# Fitting a minibinder to a strand and loop of a DUF6299 protein

A leucine sits on a loop of our target, a DUF6299 family protein from an unclassified Streptomyces, with an arginine beside it and a β-strand nearby. The starting design, a 93-residue minibinder, meets that leucine with side chains from two helices and pairs its own third strand with the target's strand.

Target sequence: MATTGPRMALAALAALGATAVFTAPANAAPYGNDIYVSSEAHIAPDGTIHLSGEYHCTAPSPSGAVQIKATIEQEDVRLSIGGGDARCDGEVHDWSAHGTLRLTPTVHAGEALAKAELQEIRFGGGLLPRSIDTVAQDARPVRVIDHR

Starting binder: ERLFKEMDVNVKLKDGIVYVQINIISPGGGEWLEYEQKEPASQAEELYEKYLKIVKEFRKEEDMDEEDKKIFDKFVEKFKKQYEEVLKKIKAQ

The two are predicted to dock like this:
């Protein structure tokens, strides 16, 4: 099950609570927010690019929600893709995001830069968002692998 | 399957750079895509020709229903109008 380096298959971190029987959930358990982006991005035969990774987060403020934003930059192009709502229960989860390259074909196999963000969107008492804050991010070189 | 809930485009010229920004929202509502490409104004016509070829091929190759065709064709019309406006500004300089 632990198949990639950036994955937080953190039975060991969950087990941190187990090593401190009655005293250490805060000492042993992961908390806060973190996100990782895989060092590989994949262009599927249908022309969609796929980005993925792992994350964990704690519940947002009562007026907020957490979303995943994945970005790839290559040369003079930037492509951002929504990765969906984050499940902020303190556990490690996988995320994925995909988007078509068929209308934006300049992204190609080779080196690129990827970034993944957990973004907390807070709503005030009104209709408009009060703030959008990046509460965790990861950025790294990636290899784009074309399977077309 | 349905391809689009919304498509939008913004083309602008700033400090000798053409920015092409495309936004797509999928019908399921959970997925979106933002694309930005920057090109020097000197390459604007070449970029325009490239994009026109891309949208023509996409329209030919995809099996779109009537709603997808409406959304896509409106997006292409908006893109052409905005891009041609930028080309006029470049040529007027």
């Amino acid at each position: 099950m632990a198949t990639t380096g950036p994955r937080m298959a953190l039975a060991a971190l969950a087990a941190l609570g187990a090593t401190a029987v009655f005293t250490a959930p805060a000492n042993a358990a992961p908390y806060g927010n973190d996100i990782y982006v895989s060092s590989e991005a994949h262009i599927a035969p249908d022309g969609t690019i796929h980005l993925s990774g792992e994350y964990h987060c704690t519940a947002p403020s009562p007026s907020g929600a957490v979303q995943i934003k994945a970005t790839i930059e290559q040369e003079d192009v930037r492509l951002s893709i929504g990765g969906g709502d984050a499940r902020c229960d303190g556990e490690v989860h996988d995320w994925s995001a995909h988007g078509t390259l068929r209308l934006t074909p300049t992204v190609h196999a080779g080196e690129a830069l990827a970034k993944a963000e957990l973004q907390e969107i807070r709503f005030g008492g009104g209709l408009l968002p009060r703030s959008i804050d990046t509460v965790a991010q990861d950025a790294r070189p990636v290899r784009v692998i074309d399977h077309r | 399957e349905r391809l689009f809930k919304e498509m939008d485009v913004n083309v602008k010229l700033k400090d000798g750079i053409v920015y092409v920004q495309i936004n797509i929202i999928s019908p399921g509502g959970g997925e979106w895509l933002e694309y930005e490409q920057k090109e020097p104004a000197s390459q604007a016509e070449e970029l325009y020709e490239k994009y026109l070829k891309i949208v023509k091929e996409f329209r030919k190759e995809e099996d779109m229903d009537e709603e997808d065709k409406k959304i896509f064709d409106k997006f292409v019309e908006k893109f052409k109008k905005q891009y041609e406006e930028v080309l006029k500004k470049i040529k007027a300089q």

Each step makes one edit to the baseline, the best binder so far. All structures and outcomes here are computed, and none has been checked by experiment.

## The helix face and the pairing strand

Upon Tyr51Phe, the complex is predicted to form more readily. Tyr51, on the binder's first helix, has no consistent contact with the target, while Phe51 just grazes the loop leucine, target Leu103. Shedding the hydroxyl may let the ring settle more comfortably beside a nonpolar surface. Binder Glu39 also ends up near the similarly charged target Asp76, but the net result is favorable and Phe51 joins the baseline.

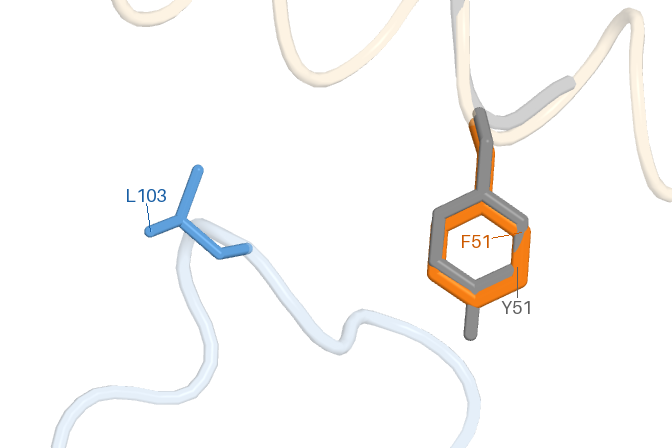
Tyr51Phe beside target Leu103, with the old side chain in gray, the new one in orange and the target in blue. Dashes in these pictures mark polar contacts in a single prediction; the text counts only contacts that most of the models share.

The Tyr35Gly variant's predicted affinity sinks far below the baseline. From the binder's pairing strand, Tyr35 rests against target Val77, Leu79 and Thr104 and hydrogen bonds to Thr106, spanning strand and loop. With glycine, the binder can no longer be placed on the target with confidence. Glycine removes the bridging ring and probably loosens the strand too, so Tyr35 stays.

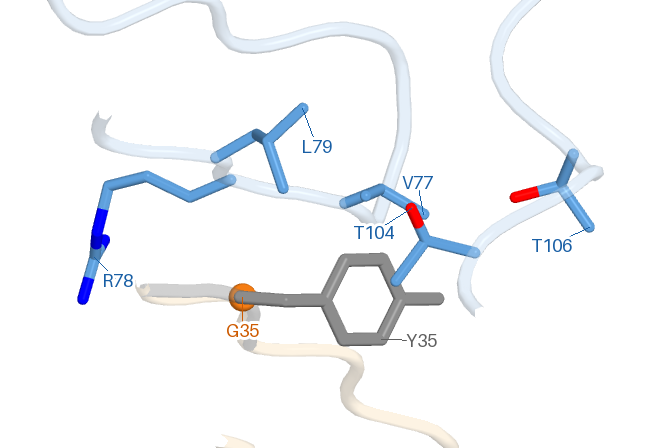
Tyr35Gly with target Val77, Arg78, Leu79, Thr104 and Thr106.

Under Val55Phe, the interface is expected to become stronger. Valine on the first helix hardly reaches target Leu103, whereas phenylalanine presses against it. Binder Lys50 now meets target Pro105, and binder Phe51 and Ile54 meet target Thr104, although binder Glu31 loosens its hold on target His98 and binder Gln37 loses its hydrogen bond to target Thr106. The larger ring seems to fill a gap and seat the helix along the loop. Phe55 is carried forward alongside Phe51.

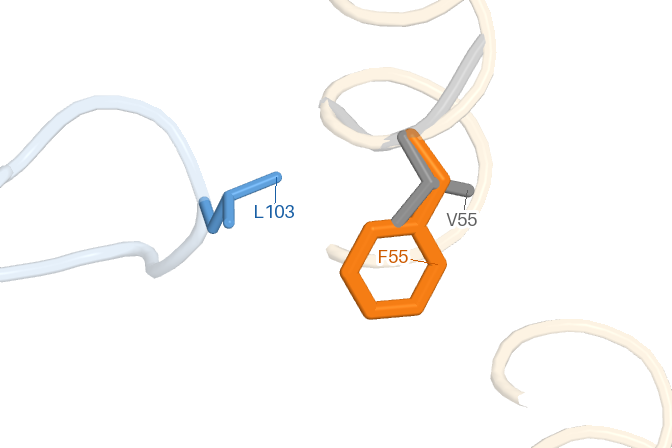
Val55Phe beside target Leu103.

If Trp32Phe is applied to the binder, modelled binding stays about flat. Trp32 lies across target Lys69, Ser80, Ile81 and Gly82. Phenylalanine gives up Ser80 but keeps the others, along with the backbone hydrogen bond to Gly82. A smaller aromatic ring apparently covers enough of this surface, but with no clear gain the baseline keeps tryptophan.

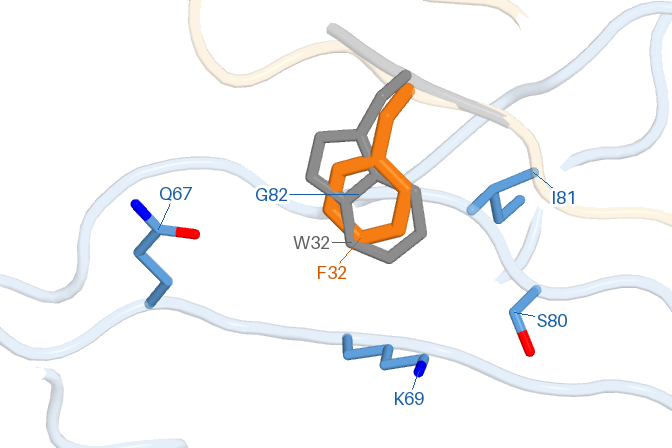
Trp32Phe with target Gln67, Lys69, Ser80, Ile81 and Gly82.

Variant Phe51Leu, modelled against the target, shows a large loss in affinity. In the current baseline, Phe51 leans on target Thr104 and Pro105, while leucine only brushes Pro105. Binder Lys50 also leaves that proline, and binder Leu33 parts from target Ile81 and Thr100. Being hydrophobic seems insufficient here, perhaps because a branched side chain lacks the ring's reach and flat face. Phe51 remains.

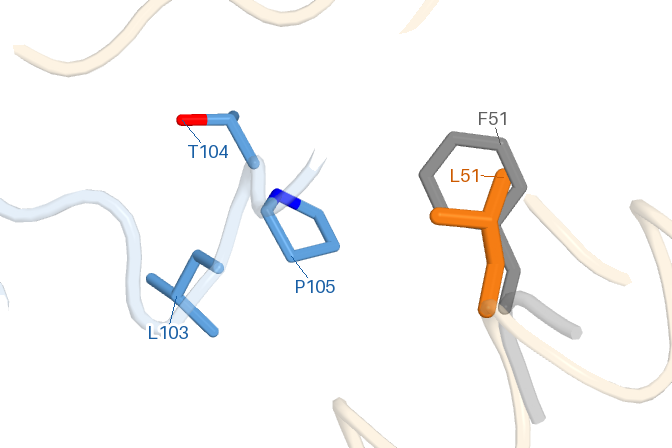
Phe51Leu with target Leu103, Thr104 and Pro105.

## The two ends of the pairing strand

After Glu31Leu, the computed affinity is much lower. Glu31 makes only glancing contact with target His98, and leucine does nestle against it. Elsewhere, however, binder Leu33 loses target Ile81, binder Gln37 loses target Val77, and binder Phe51 loses target Thor104. The local gain may come at the price of a poorer fit along the rest of the site, and the edit is dropped.

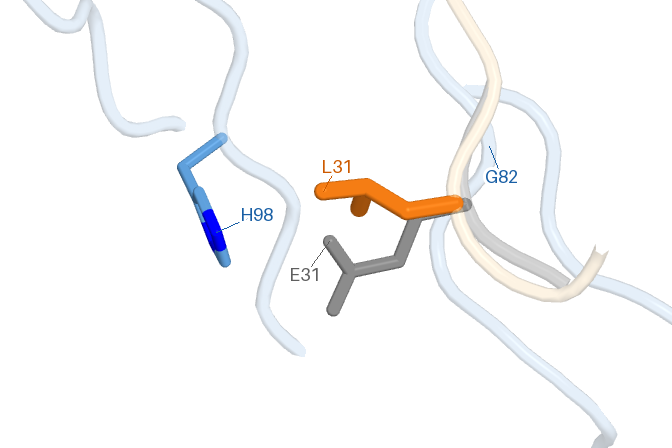
Glu31Leu with target Gly82 and His98.

Upon Lys38His, the modelled complex forms less readily. At this other end of the strand, Lys38 pairs with target Asp76 through its backbone. Histidine preserves that pairing and adds further hydrogen bonding and packing with Asp76, while binder Leu33 slips off target Ile81. These contacts do not readily explain the decline. The baseline retains lysine.

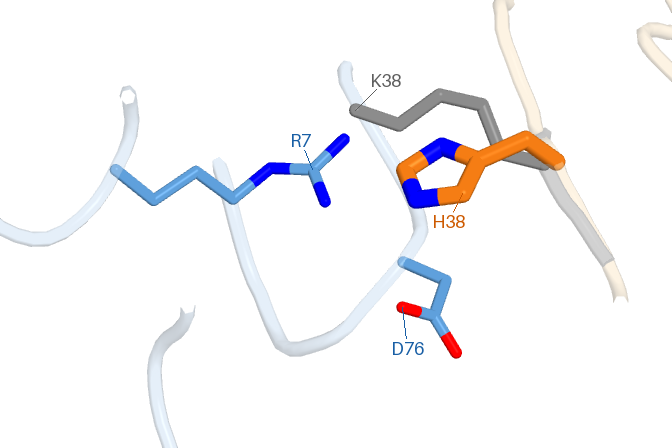
Lys38His with target Arg7 and Asp76.

## Along the target's loop and strand

The Ile54Asn variant's predicted affinity stays roughly level with the baseline. Ile54, on the first helix, touches target Leu103, Thr104 and Pro105. Asparagine holds only Leu103, and binder Leu33 loses target Ile81 and Thr100. The contacts leave it unclear why so much lost packing costs so little, but the position appears to tolerate a neutral polar residue. Isoleucine is kept.

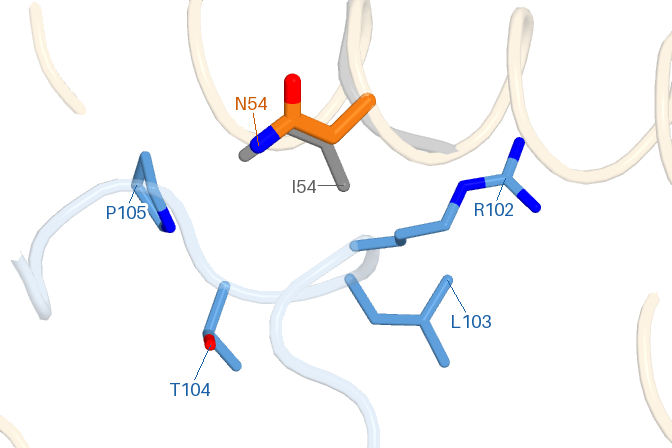
Ile54Asn, with the old binder laid onto the new pose, beside target Arg102, Leu103, Thr104 and Pro105.

Under Glu36His, the interface is predicted to become neither stronger nor weaker. Glu36 forms a salt bridge with target Arg78 and also pairs with its backbone. Histidine keeps the backbone bond and trades the salt bridge for a hydrogen bond and packing, while binder Lys38 settles against target Asp76. The exchange looks about even, and Glu36 stays in place.

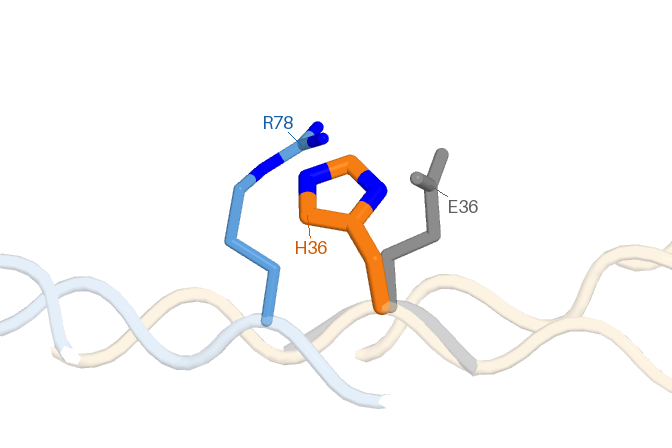
Glu36His beside target Arg78.

If Phe55Glu is applied, binding is expected to go down. The ring that covers target Leu103 gives way to a carboxylate with no lasting target contact. Binder Phe51 and Ile54 lose target Thr104, and binder Glu31 regains its hydrogen bond to target His98, reversing much of what came with Val55Phe. Taken together, valine, glutamate and phenylalanine suggest that this position benefits from nonpolar bulk. Phe55 is retained.

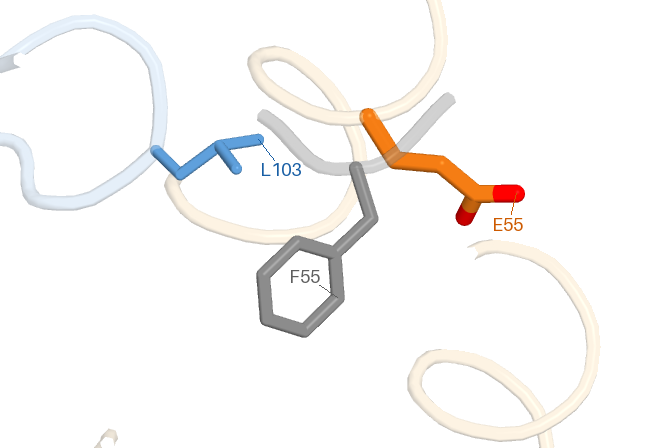
Phe55Glu beside target Leu103.

Variant Phe58Asp comes out with a large loss in computed affinity. Phe58, further along the first helix, lies against both Arg102 and Leu103 of the target, and aspartate keeps only Arg102. The whole binder shifts: its Ile24 reaches target Leu101, its Leu33 leaves target Ile81 and Thr100, and its Tyr35 swaps packing on target Thr104 for a hydrogen bond to Thr106. An acid might seem a natural neighbor for arginine, but covering the leucine probably matters more. The edit is discarded.

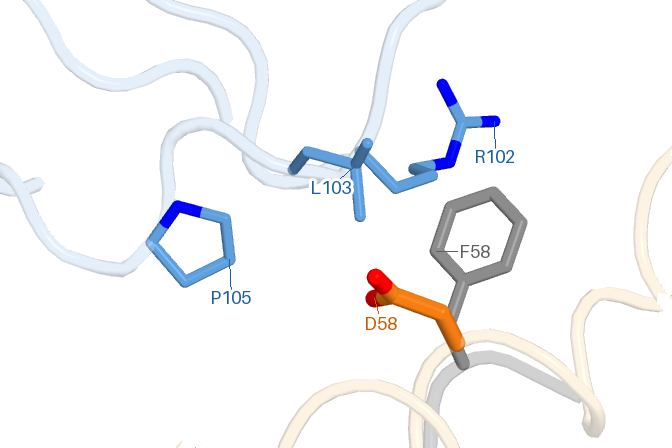
Phe58Asp, with the old binder laid onto the new pose, beside target Arg102, Leu103 and Pro105.

After Leu33Asp, the predicted affinity is far lower. Leu33 reaches from the pairing strand across two target strands, touching Leu79 and Ile81 on one and Gly99 and Thr100 on the other. Aspartate stays with the latter pair and hydrogen bonds to Thr100, but abandons Leu79 and Ile81. Binder Phe51 also loses target Thor104. The new bonds likely cannot repay the cost of pulling a charge out of water onto a greasy patch, so Leu33 stays.

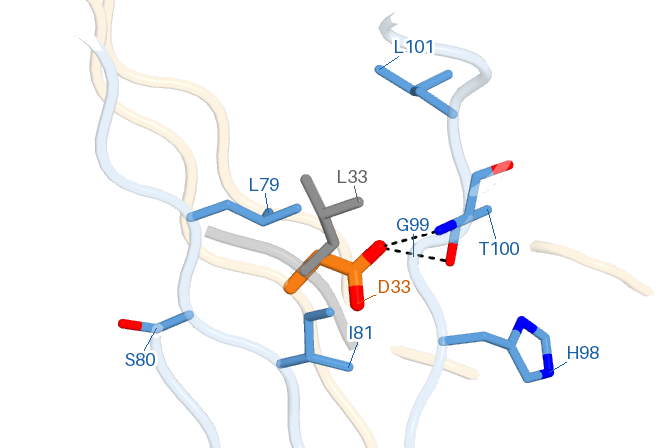
Leu33Asp with target Leu79 to Ile81 and His98 to Leu101.

## Around the loop's proline and arginine

Upon Phe51Met, the complex is expected to form less readily. Where phenylalanine rests on target Thr104 and Pro105, methionine finds no stable contact. The pairing strand loosens as well, with binder Leu33, Tyr35 and Gln37 losing target Ile81, Leu79 and Val77, respectively. Tyrosine, leucine and methionine have each fared worse than phenylalanine, which points to a preference for a rigid, wholly nonpolar ring. The baseline is unchanged.

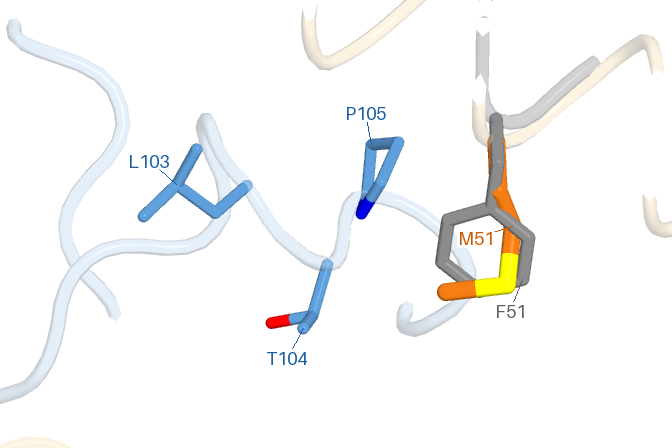
Phe51Met with target Leu103, Thr104 and Pro105.

The Glu62Leu variant's modelled affinity falls far below the baseline. Glu62, in the binder loop after the first helix, forms a salt bridge with target Arg102, which leucine merely skims. Other contacts rearrange, with binder Ile24 gaining target Leu101 while binder Leu33 and Tyr35 lose some of their packing. The charge pair plausibly anchors this end of the helix, and glutamate is kept.

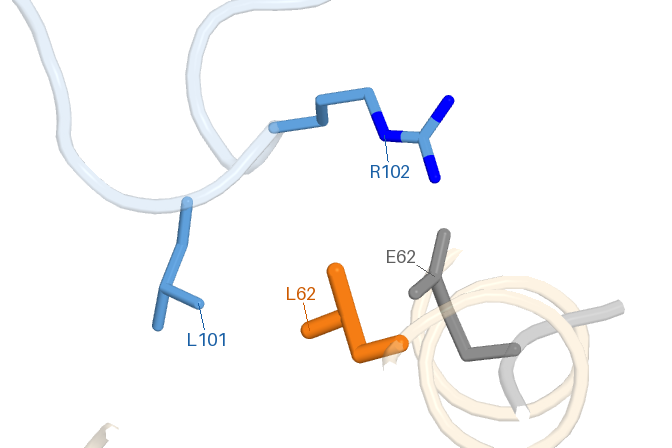
Glu62Leu with target Leu101 and Arg102.

Under Leu47Glu, the interface is predicted to become much weaker. Leu47, early in the first helix, only just reaches target Pro105, and glutamate makes no dependable contact. Binder Leu33 again loses target Ile81 and Thr100, but that also happens harmlessly with Ile54Asn, so the contacts do not account for so large a drop. The new charge may disturb the binder's own packing. Leu47 remains.

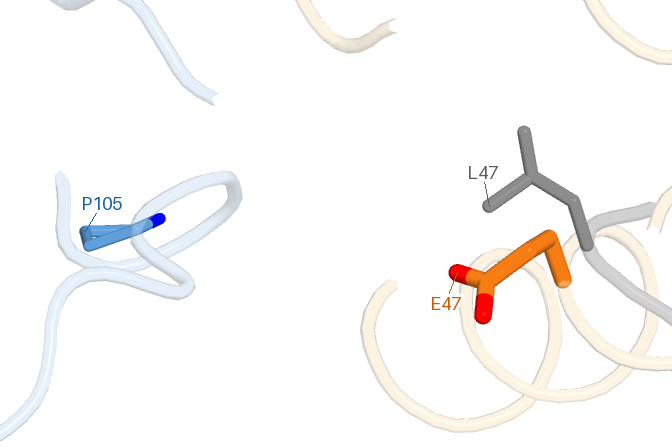
Leu47Glu beside target Pro105.

If Glu61Asp is applied, computed binding stays essentially flat. Glu61, at the end of the first helix, forms a salt bridge with target Arg102, and the shorter aspartate scarcely reaches it. Neighboring binder Glu62 may be enough to satisfy the arginine. The baseline keeps Glu61.

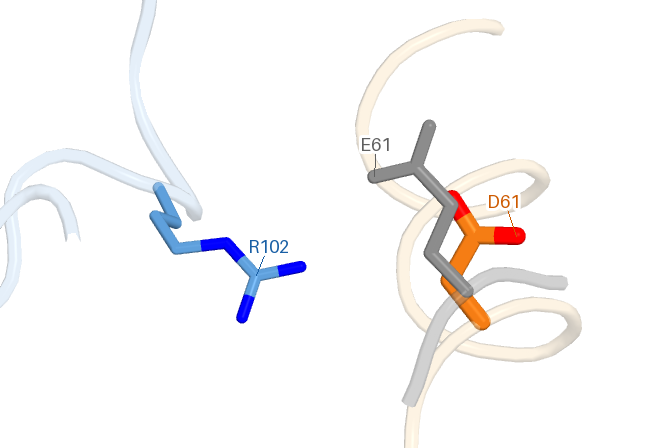
Glu61Asp beside target Arg102.

## The interface as a whole

The best design carries Tyr51Phe and Val55Phe, and it is predicted to bind far better than the starting binder, with a confidently modelled interface.

Final binder: ERLFKEMDVNVKLKDGIVYVQINIISPGGGEWLEYEQKEPASQAEELYEKFLKIFKEFRKEEDMDEEDKKIFDKFVEKFKKQYEEVLKKIKAQ

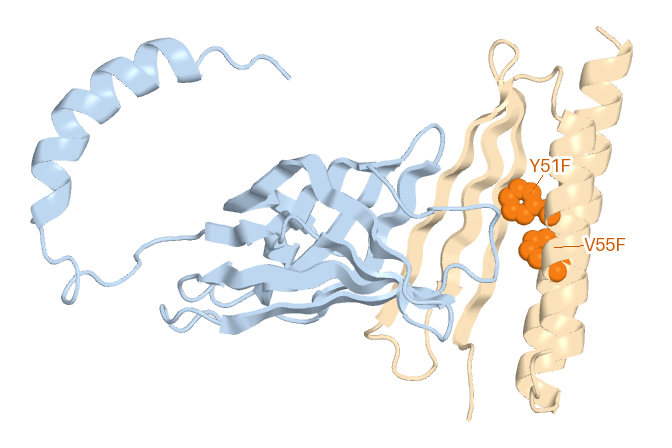
The whole final complex, with the target in pale blue, the binder in pale orange and the side chains that differ from the start as orange spheres.

The predictions favor a binder that holds the target's strand and loop together. Along the strand, binder positions 32, 34, 36 and 38 pair through their backbones with target Gly82, Ser80, Arg78 and Asp76. Their side chains allow some freedom, with tryptophan or phenylalanine at 32 and glutamate or histidine at 36, although lysine is preferred to histidine at 38. Between them, the binder does best with a hydrophobic residue at 33 against target Leu79 and Ile81, and a tyrosine at 35 bridging to the loop.

At the loop, the predictions favor phenylalanines at binder position 51, against target Thr104 and Pro105, and at 55 and 58, around target Leu103. Target Arg102 calls for an acid at binder position 62, while binder positions 54 and 61 are more forgiving.

The changes to avoid in the binder are acids at 33, 47, 55 or 58, glycine at 35, leucine at 31 or 62, and leucine or methionine at 51. A new local contact is no guarantee of better predicted binding, so judge it by whether the strand and helix stay seated across the whole site.